The target is the pilus assembly protein PilZ from Bradyrhizobium.

Target sequence: MKSGSIEFNGRTIACLIRNQSATGASLEVVGAMGIPTQFTLLIVADRLRCGCTVIWRTERLIGVKFH

Starting binder sequence: MTFEEIKEEVEKLLEEAEENRENSPMKLSELSIEEVDGSVLVRMSAEMDGKKVKSFGKIPLEEVEPGSVLFRLSEKALELMSQ

Backbone model:
Amino acid sequence: MKSGSIEFNGRTIACLIRNQSATGASLEVVGAMGIPTQFTLLIVADRLRCGCTVIWRTERLIGVKFH
Amino acid sequence: MTFEEIKEEVEKLLEEAEENRENSPMKLSELSIEEVDGSVLVRMSAEMDGKKVKSFGKIPLEEVEPGSVLFRLSEKALELMSQ
């Protein structure tokens, strides 16, 4: 599992990237419902920023697709 | 984890997703999960943008993580919807 940072509206929120593919990821985060449907994900180890669109949410998980 | 523990956690995750459906563009439903020959066989319905598909996965019991089930099935659903 990799560390990630969710970035939107000048804010950052730490997350755990639990699953990842070429087209999407699942992110574990506190307060998953307060995060907008579009944001930037920083994949810390790779120093990579990806545009993301939310596909589904649970209480602590967010499923996204990469732009 | 035992199959029973995996089943309970996957069902809980789907229930949470259904409770938060207004903030989830993909509507997930109709989960079916069973153990077959040391593997977990899962099926799920997904609806988004007027398209509805059924996706499935077969994952060895020793490799399955409950959170990855929703991820894998939703990724398959997106693939099917793009065809």

All structures and effects described here are model predictions, and none has been checked by experiment.

What happens when the starting binder, the first reference, receives N20R in helix 1 and F71Y in helix 2?

Predicted affinity is much lower. In the reference, N20 touches target M33, and F71 lies across target N19, Q20, S21, G24, A25 and S26. The variant cannot be placed reliably. Tyrosine's hydroxyl may fit poorly on that patch, but the effects of the two substitutions cannot be separated.

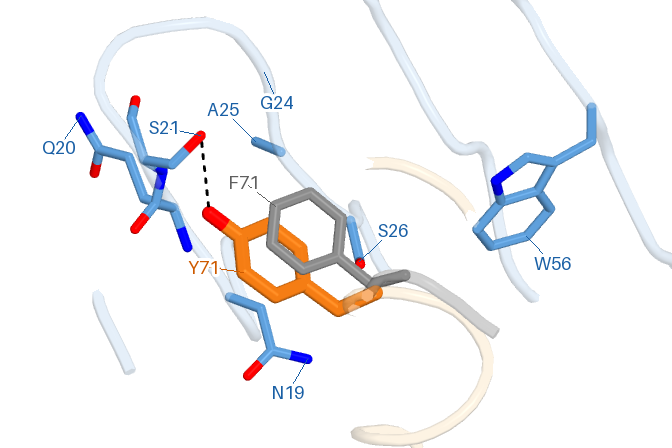
F71Y, with the old side chain in gray, the new one in orange, and target residues including N19, G24, S26 and W56 in blue. Each close-up shows one of several predicted models, with close polar atoms joined by dashes; the text counts only contacts that most of the models share.

How does F71N fare on its own?

Computed binding goes down sharply, and the binding arrangement is uncertain. Asparagine is small and polar, so it probably cannot replace the broad surface that phenylalanine lays against the target's strands.

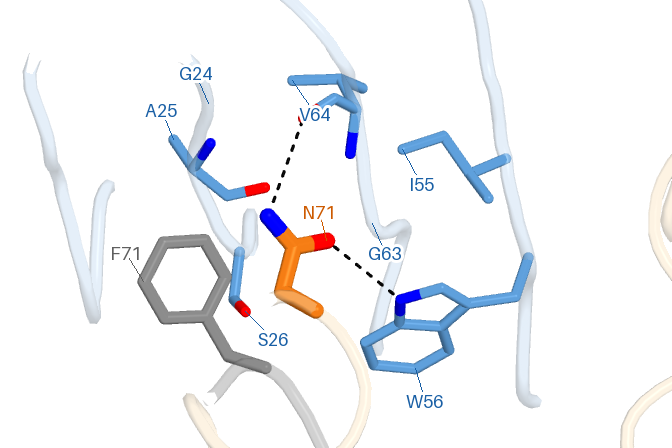
F71N near target G24, A25, S26 and W56.

What does L78I, further along helix 2, do?

It is predicted to destabilize the complex greatly. L78 only grazes target I55 and K65, whereas isoleucine packs against target T23 and K65. Binder M26, M48 and S74 also gain contacts, but binder L28 loses target W56 and binder F71 loses target S21. Branching close to the backbone may shift the helix and disturb the packing around it.

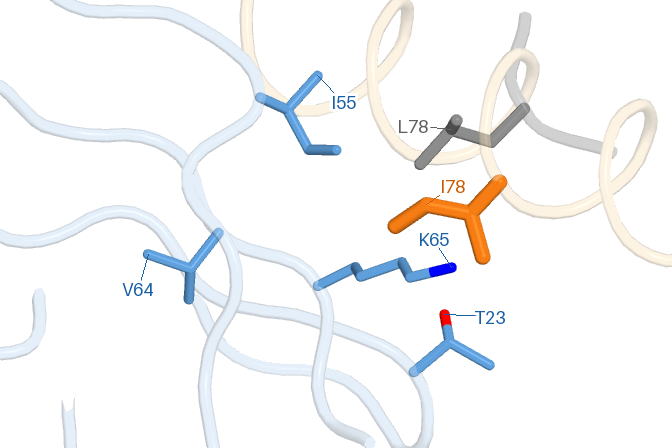
L78I beside target T23, I55 and K65.

What is the effect of M26V, in the loop after helix 1?

Predicted binding is greatly reduced. M26 meets target I55 through both a backbone-to-backbone hydrogen bond and packing. The variant has no dependable pose, but the shorter, branched valine may lose that packing or distort the backbone pairing.

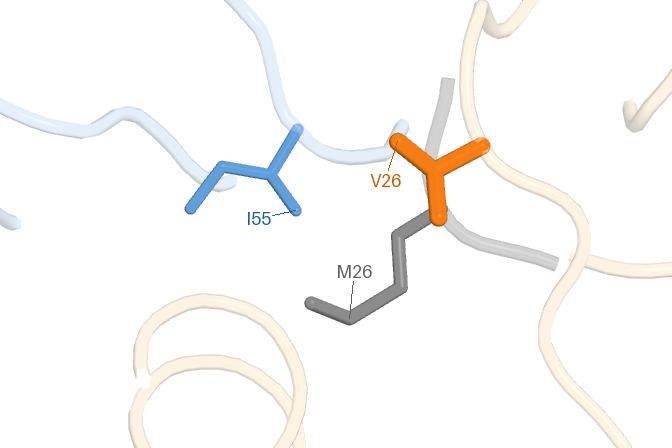
M26V next to target I55.

What if position 71 takes a charge, with F71D?

Predicted affinity is far lower, and the model cannot settle on a placement. Aspartate removes the ring and would be costly to shield from water against target G24, A25 and S26. Together with F71N, this suggests a need for a large nonpolar side chain here.

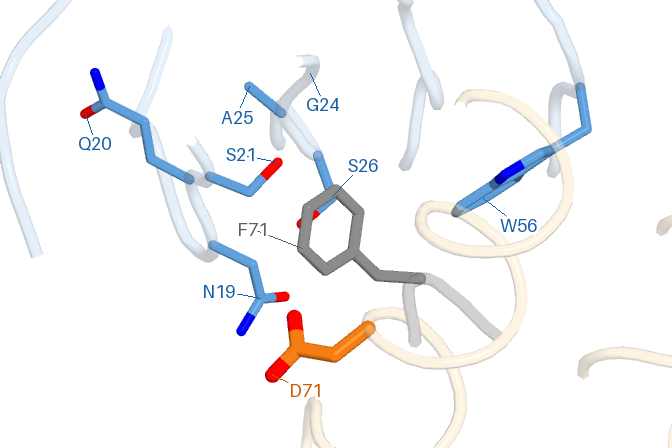
F71D laid onto the reference pose, with target N19, G24, A25 and S26.

How do G67Y and S68R, at the start of helix 2, work together?

Computed binding goes down. The original residues only brush the target. Y67 packs against target R18 and L61 and hydrogen-bonds to R60, while R68 rests on target N19. These added contacts do not explain the loss, although a positive charge near the target's arginines may be unfavorable.

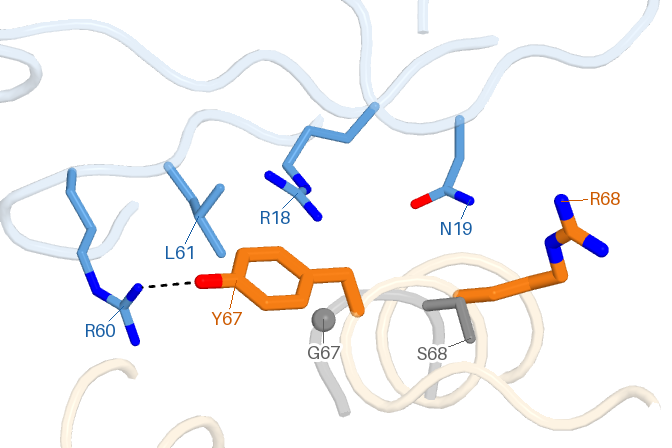
G67Y and S68R among target R18, N19, R60 and L61.

What comes of pairing A17M in helix 1 with P25E in the following loop?

Predicted binding is reduced. M17 reaches target W56, where alanine hardly met the target. E25 makes a backbone hydrogen bond with target I55 but gives up proline's packing on V54 and I55. Among other shifts, binder S24 loses its hydrogen bond to target R57, and binder L28 leaves target W56. A charge on a nonpolar patch is a plausible cost, though either substitution could be responsible.

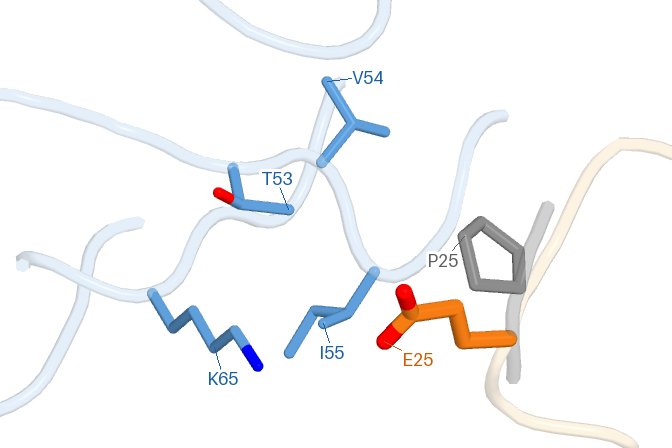
P25E alongside target V54, I55 and K65.

How does the complex respond to E16W in helix 1?

This substitution is predicted to destabilize it severely. E16 lies against target T58 and E59 and hydrogen-bonds to the E59 backbone, despite their like charges. Tryptophan cannot accept that bond and may be too bulky, though the variant's placement is too uncertain to confirm this.

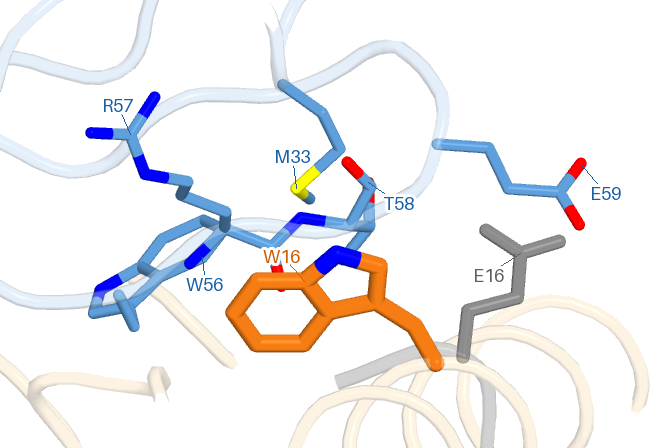
E16W superimposed on the reference pose, with target R57, T58 and E59.

What about N20I in helix 1 combined with L70M in helix 2?

Computed binding goes down a long way, with no trustworthy pose. In the reference, N20 contacts target M33 and L70 contacts target W56. Isoleucine may suit its helical position poorly, or flexible methionine may hold the tryptophan less snugly, but neither is tested alone.

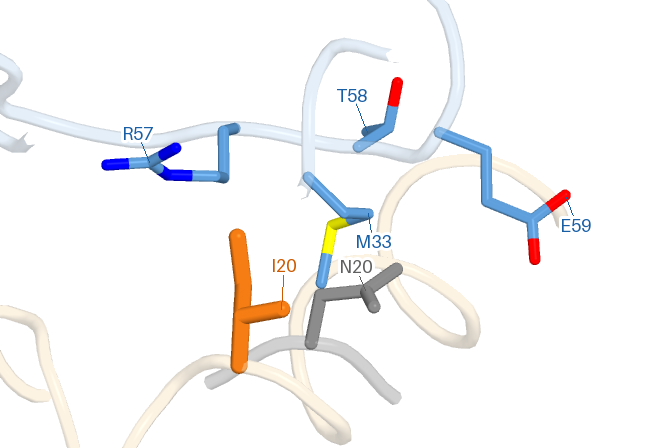
N20I with target M33, R57, T58 and E59.

What follows from S24G in the loop and S68D in helix 2?

Predicted affinity is higher, and this design becomes the reference. D68 forms a salt bridge with target R18 and packs against N19, which serine scarcely reached. Binder G24 gives up serine's contact with target W56 and its hydrogen bond to the R57 backbone. The new charge pair is a likely source of the gain, but glycine might also relax the loop, so neither can take sole credit.

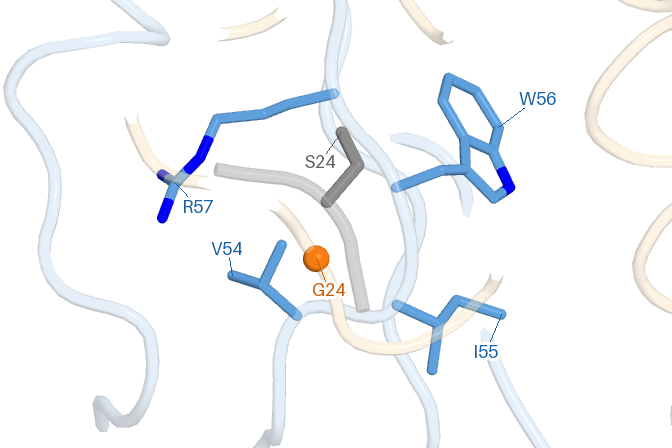
S24G opposite target V54, I55, W56 and R57.

How does E65Y, in the loop before helix 2, compare with this reference?

Predicted binding is reduced. E65, which paired with target R18 in the starting design, now only skims it. Tyrosine packs against that arginine, while binder E9 loses a salt bridge with target R60. Removing negative charge near this basic patch may cost more than the ring contributes.

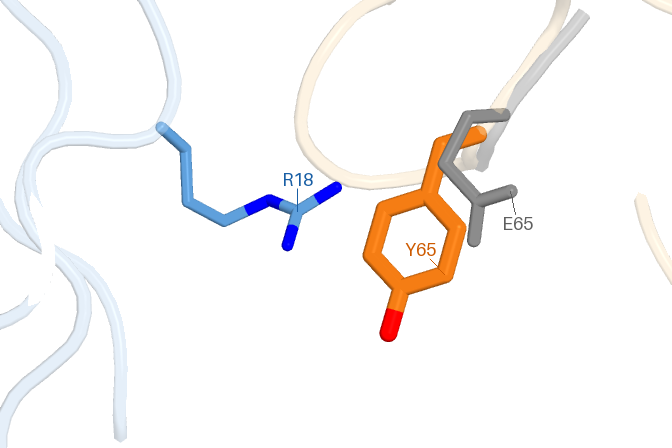
E65Y beside target R18.

And if E65D is combined with E16Y in helix 1?

Predicted affinity is much lower. D65 gains a salt bridge with target R18. Y16 still lies against target T58 and E59 but lacks glutamate's hydrogen bond to the backbone, and binder N20 loses target M33. Given the E16W result, position 16 is the likelier cause, although this design does not isolate it.

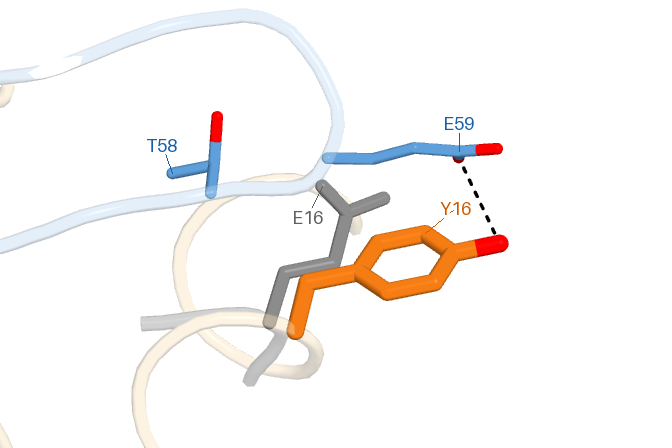
E16Y against target T58 and E59.

What does G67D do at the start of helix 2?

It is predicted to stabilize the complex and is carried into the reference. Glycine made little contact, whereas aspartate packs against target R18 and forms a salt bridge with target R60, which binder E9 gives up. The match to these arginines apparently outweighs the nearby negative charge of target E28.

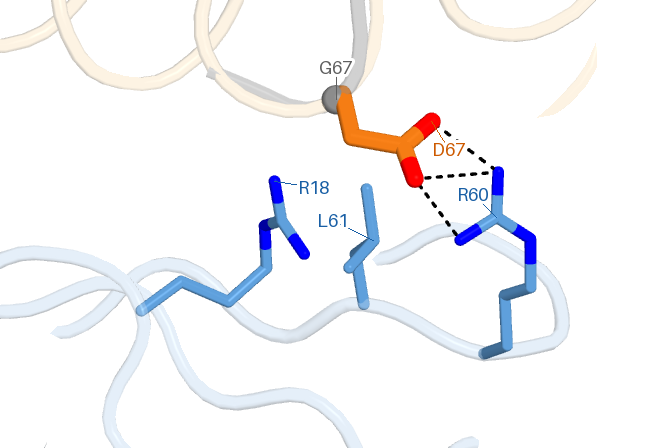
G67D near target R18, R60 and L61.

Does lengthening that side chain with D67E make a difference?

Predicted binding is essentially unchanged, so D67 stays. Glutamate forms salt bridges with both target R18 and R60, and binder E9 regains its bridge to R60. The extra pairings bring no clear benefit, perhaps because either acid already supplies the charge that matters.

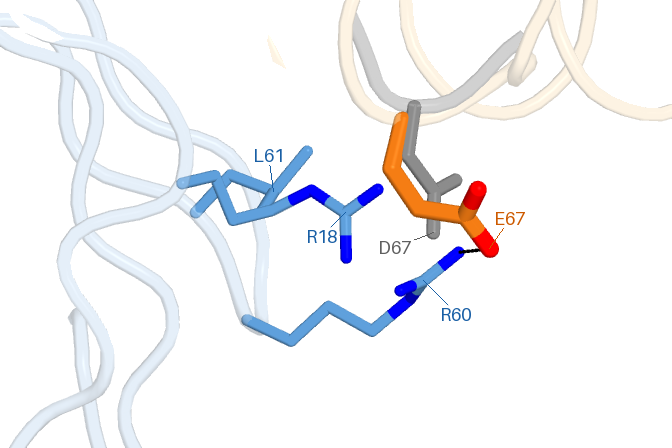
D67E with target R18, R60 and L61.

How does P25L in the loop turn out?

Computed binding goes up, making this the new reference. Proline at this stage contacts only target I55, while leucine covers both V54 and I55. A larger nonpolar side chain seems to suit this hydrophobic stretch of strand, consistent with the decline in the design containing P25E.

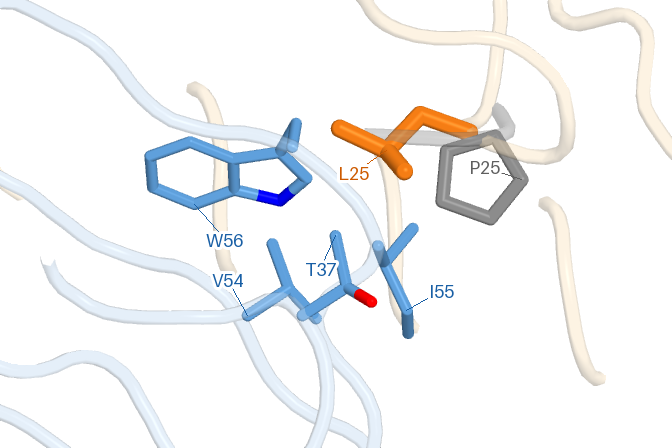
P25L beside target T37, V54, I55 and W56.

What happens with S74L, in the middle of helix 2?

Predicted binding is sharply reduced. Serine hydrogen-bonds to target W56, and leucine trades that bond for packing on target I55, W56 and G63. Meanwhile, binder L13 loses target T58 and L61, and binder L28 loses target W56. The extra bulk probably pushes neighboring parts of the interface apart.

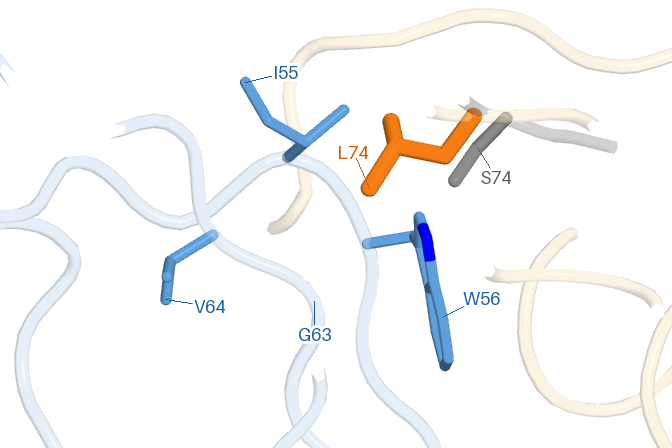
S74L among target I55, W56, G63 and V64.

What is the result of M48F, in the binder's second strand?

Predicted affinity is about the same, and methionine is kept. M48 is only in marginal contact with target I55 and K65, and phenylalanine makes no consistent contact, so the position appears peripheral.

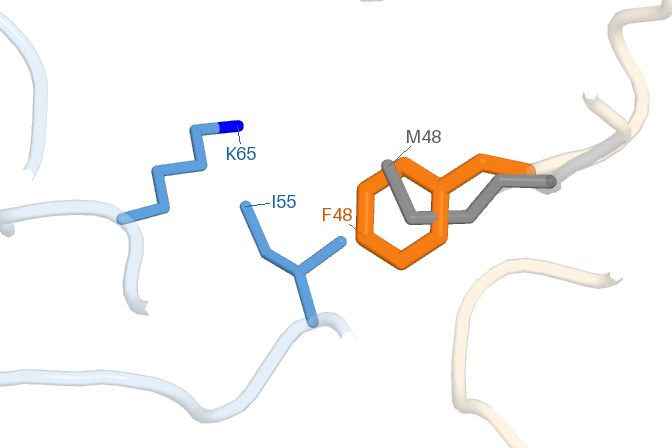
M48F with target I55 and K65.

Which design is best overall?

It is the one carrying S24G, P25L, G67D and S68D. Its predicted affinity is much higher than that of the starting binder, and its interface is modelled with confidence.

Final binder sequence: MTFEEIKEEVEKLLEEAEENRENGLMKLSELSIEEVDGSVLVRMSAEMDGKKVKSFGKIPLEEVEPDDVLFRLSEKALELMSQ

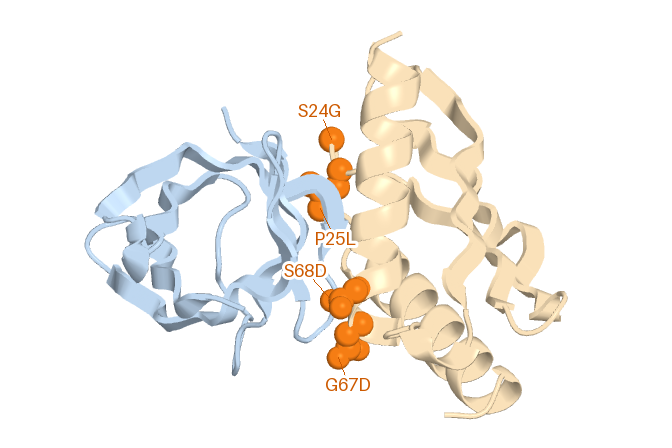
The whole final complex, with the target in pale blue, the binder in pale orange, and side chains that differ from the start as orange spheres.

What does this target want from a binder?

The predictions favor nonpolar packing around target V54, I55 and W56, supplied by binder L25, M26, L28, L70 and L78. They also favor phenylalanine at binder position 71, over target N19, G24, A25 and S26, with binder L13 resting on target T58 and L61.

Specific hydrogen bonds accompany that packing. The binder's M26 backbone pairs with target I55, its E16 reaches the backbone of target E59, its small S74 bonds to target W56, and its E75 bonds to target S21 and T23. Acidic side chains are favored opposite the target's arginines, with aspartate or glutamate at binder position 67 facing R60, binder D68 facing R18 and binder E22 facing R57.

The predictions argue against small polar or charged residues at binder position 71, aromatic rings at 16 and 65, bulk at 74, and the beta-branched substitutions M26V and L78I. Added contacts alone are a poor guide, since several designs gain them while their computed binding goes down.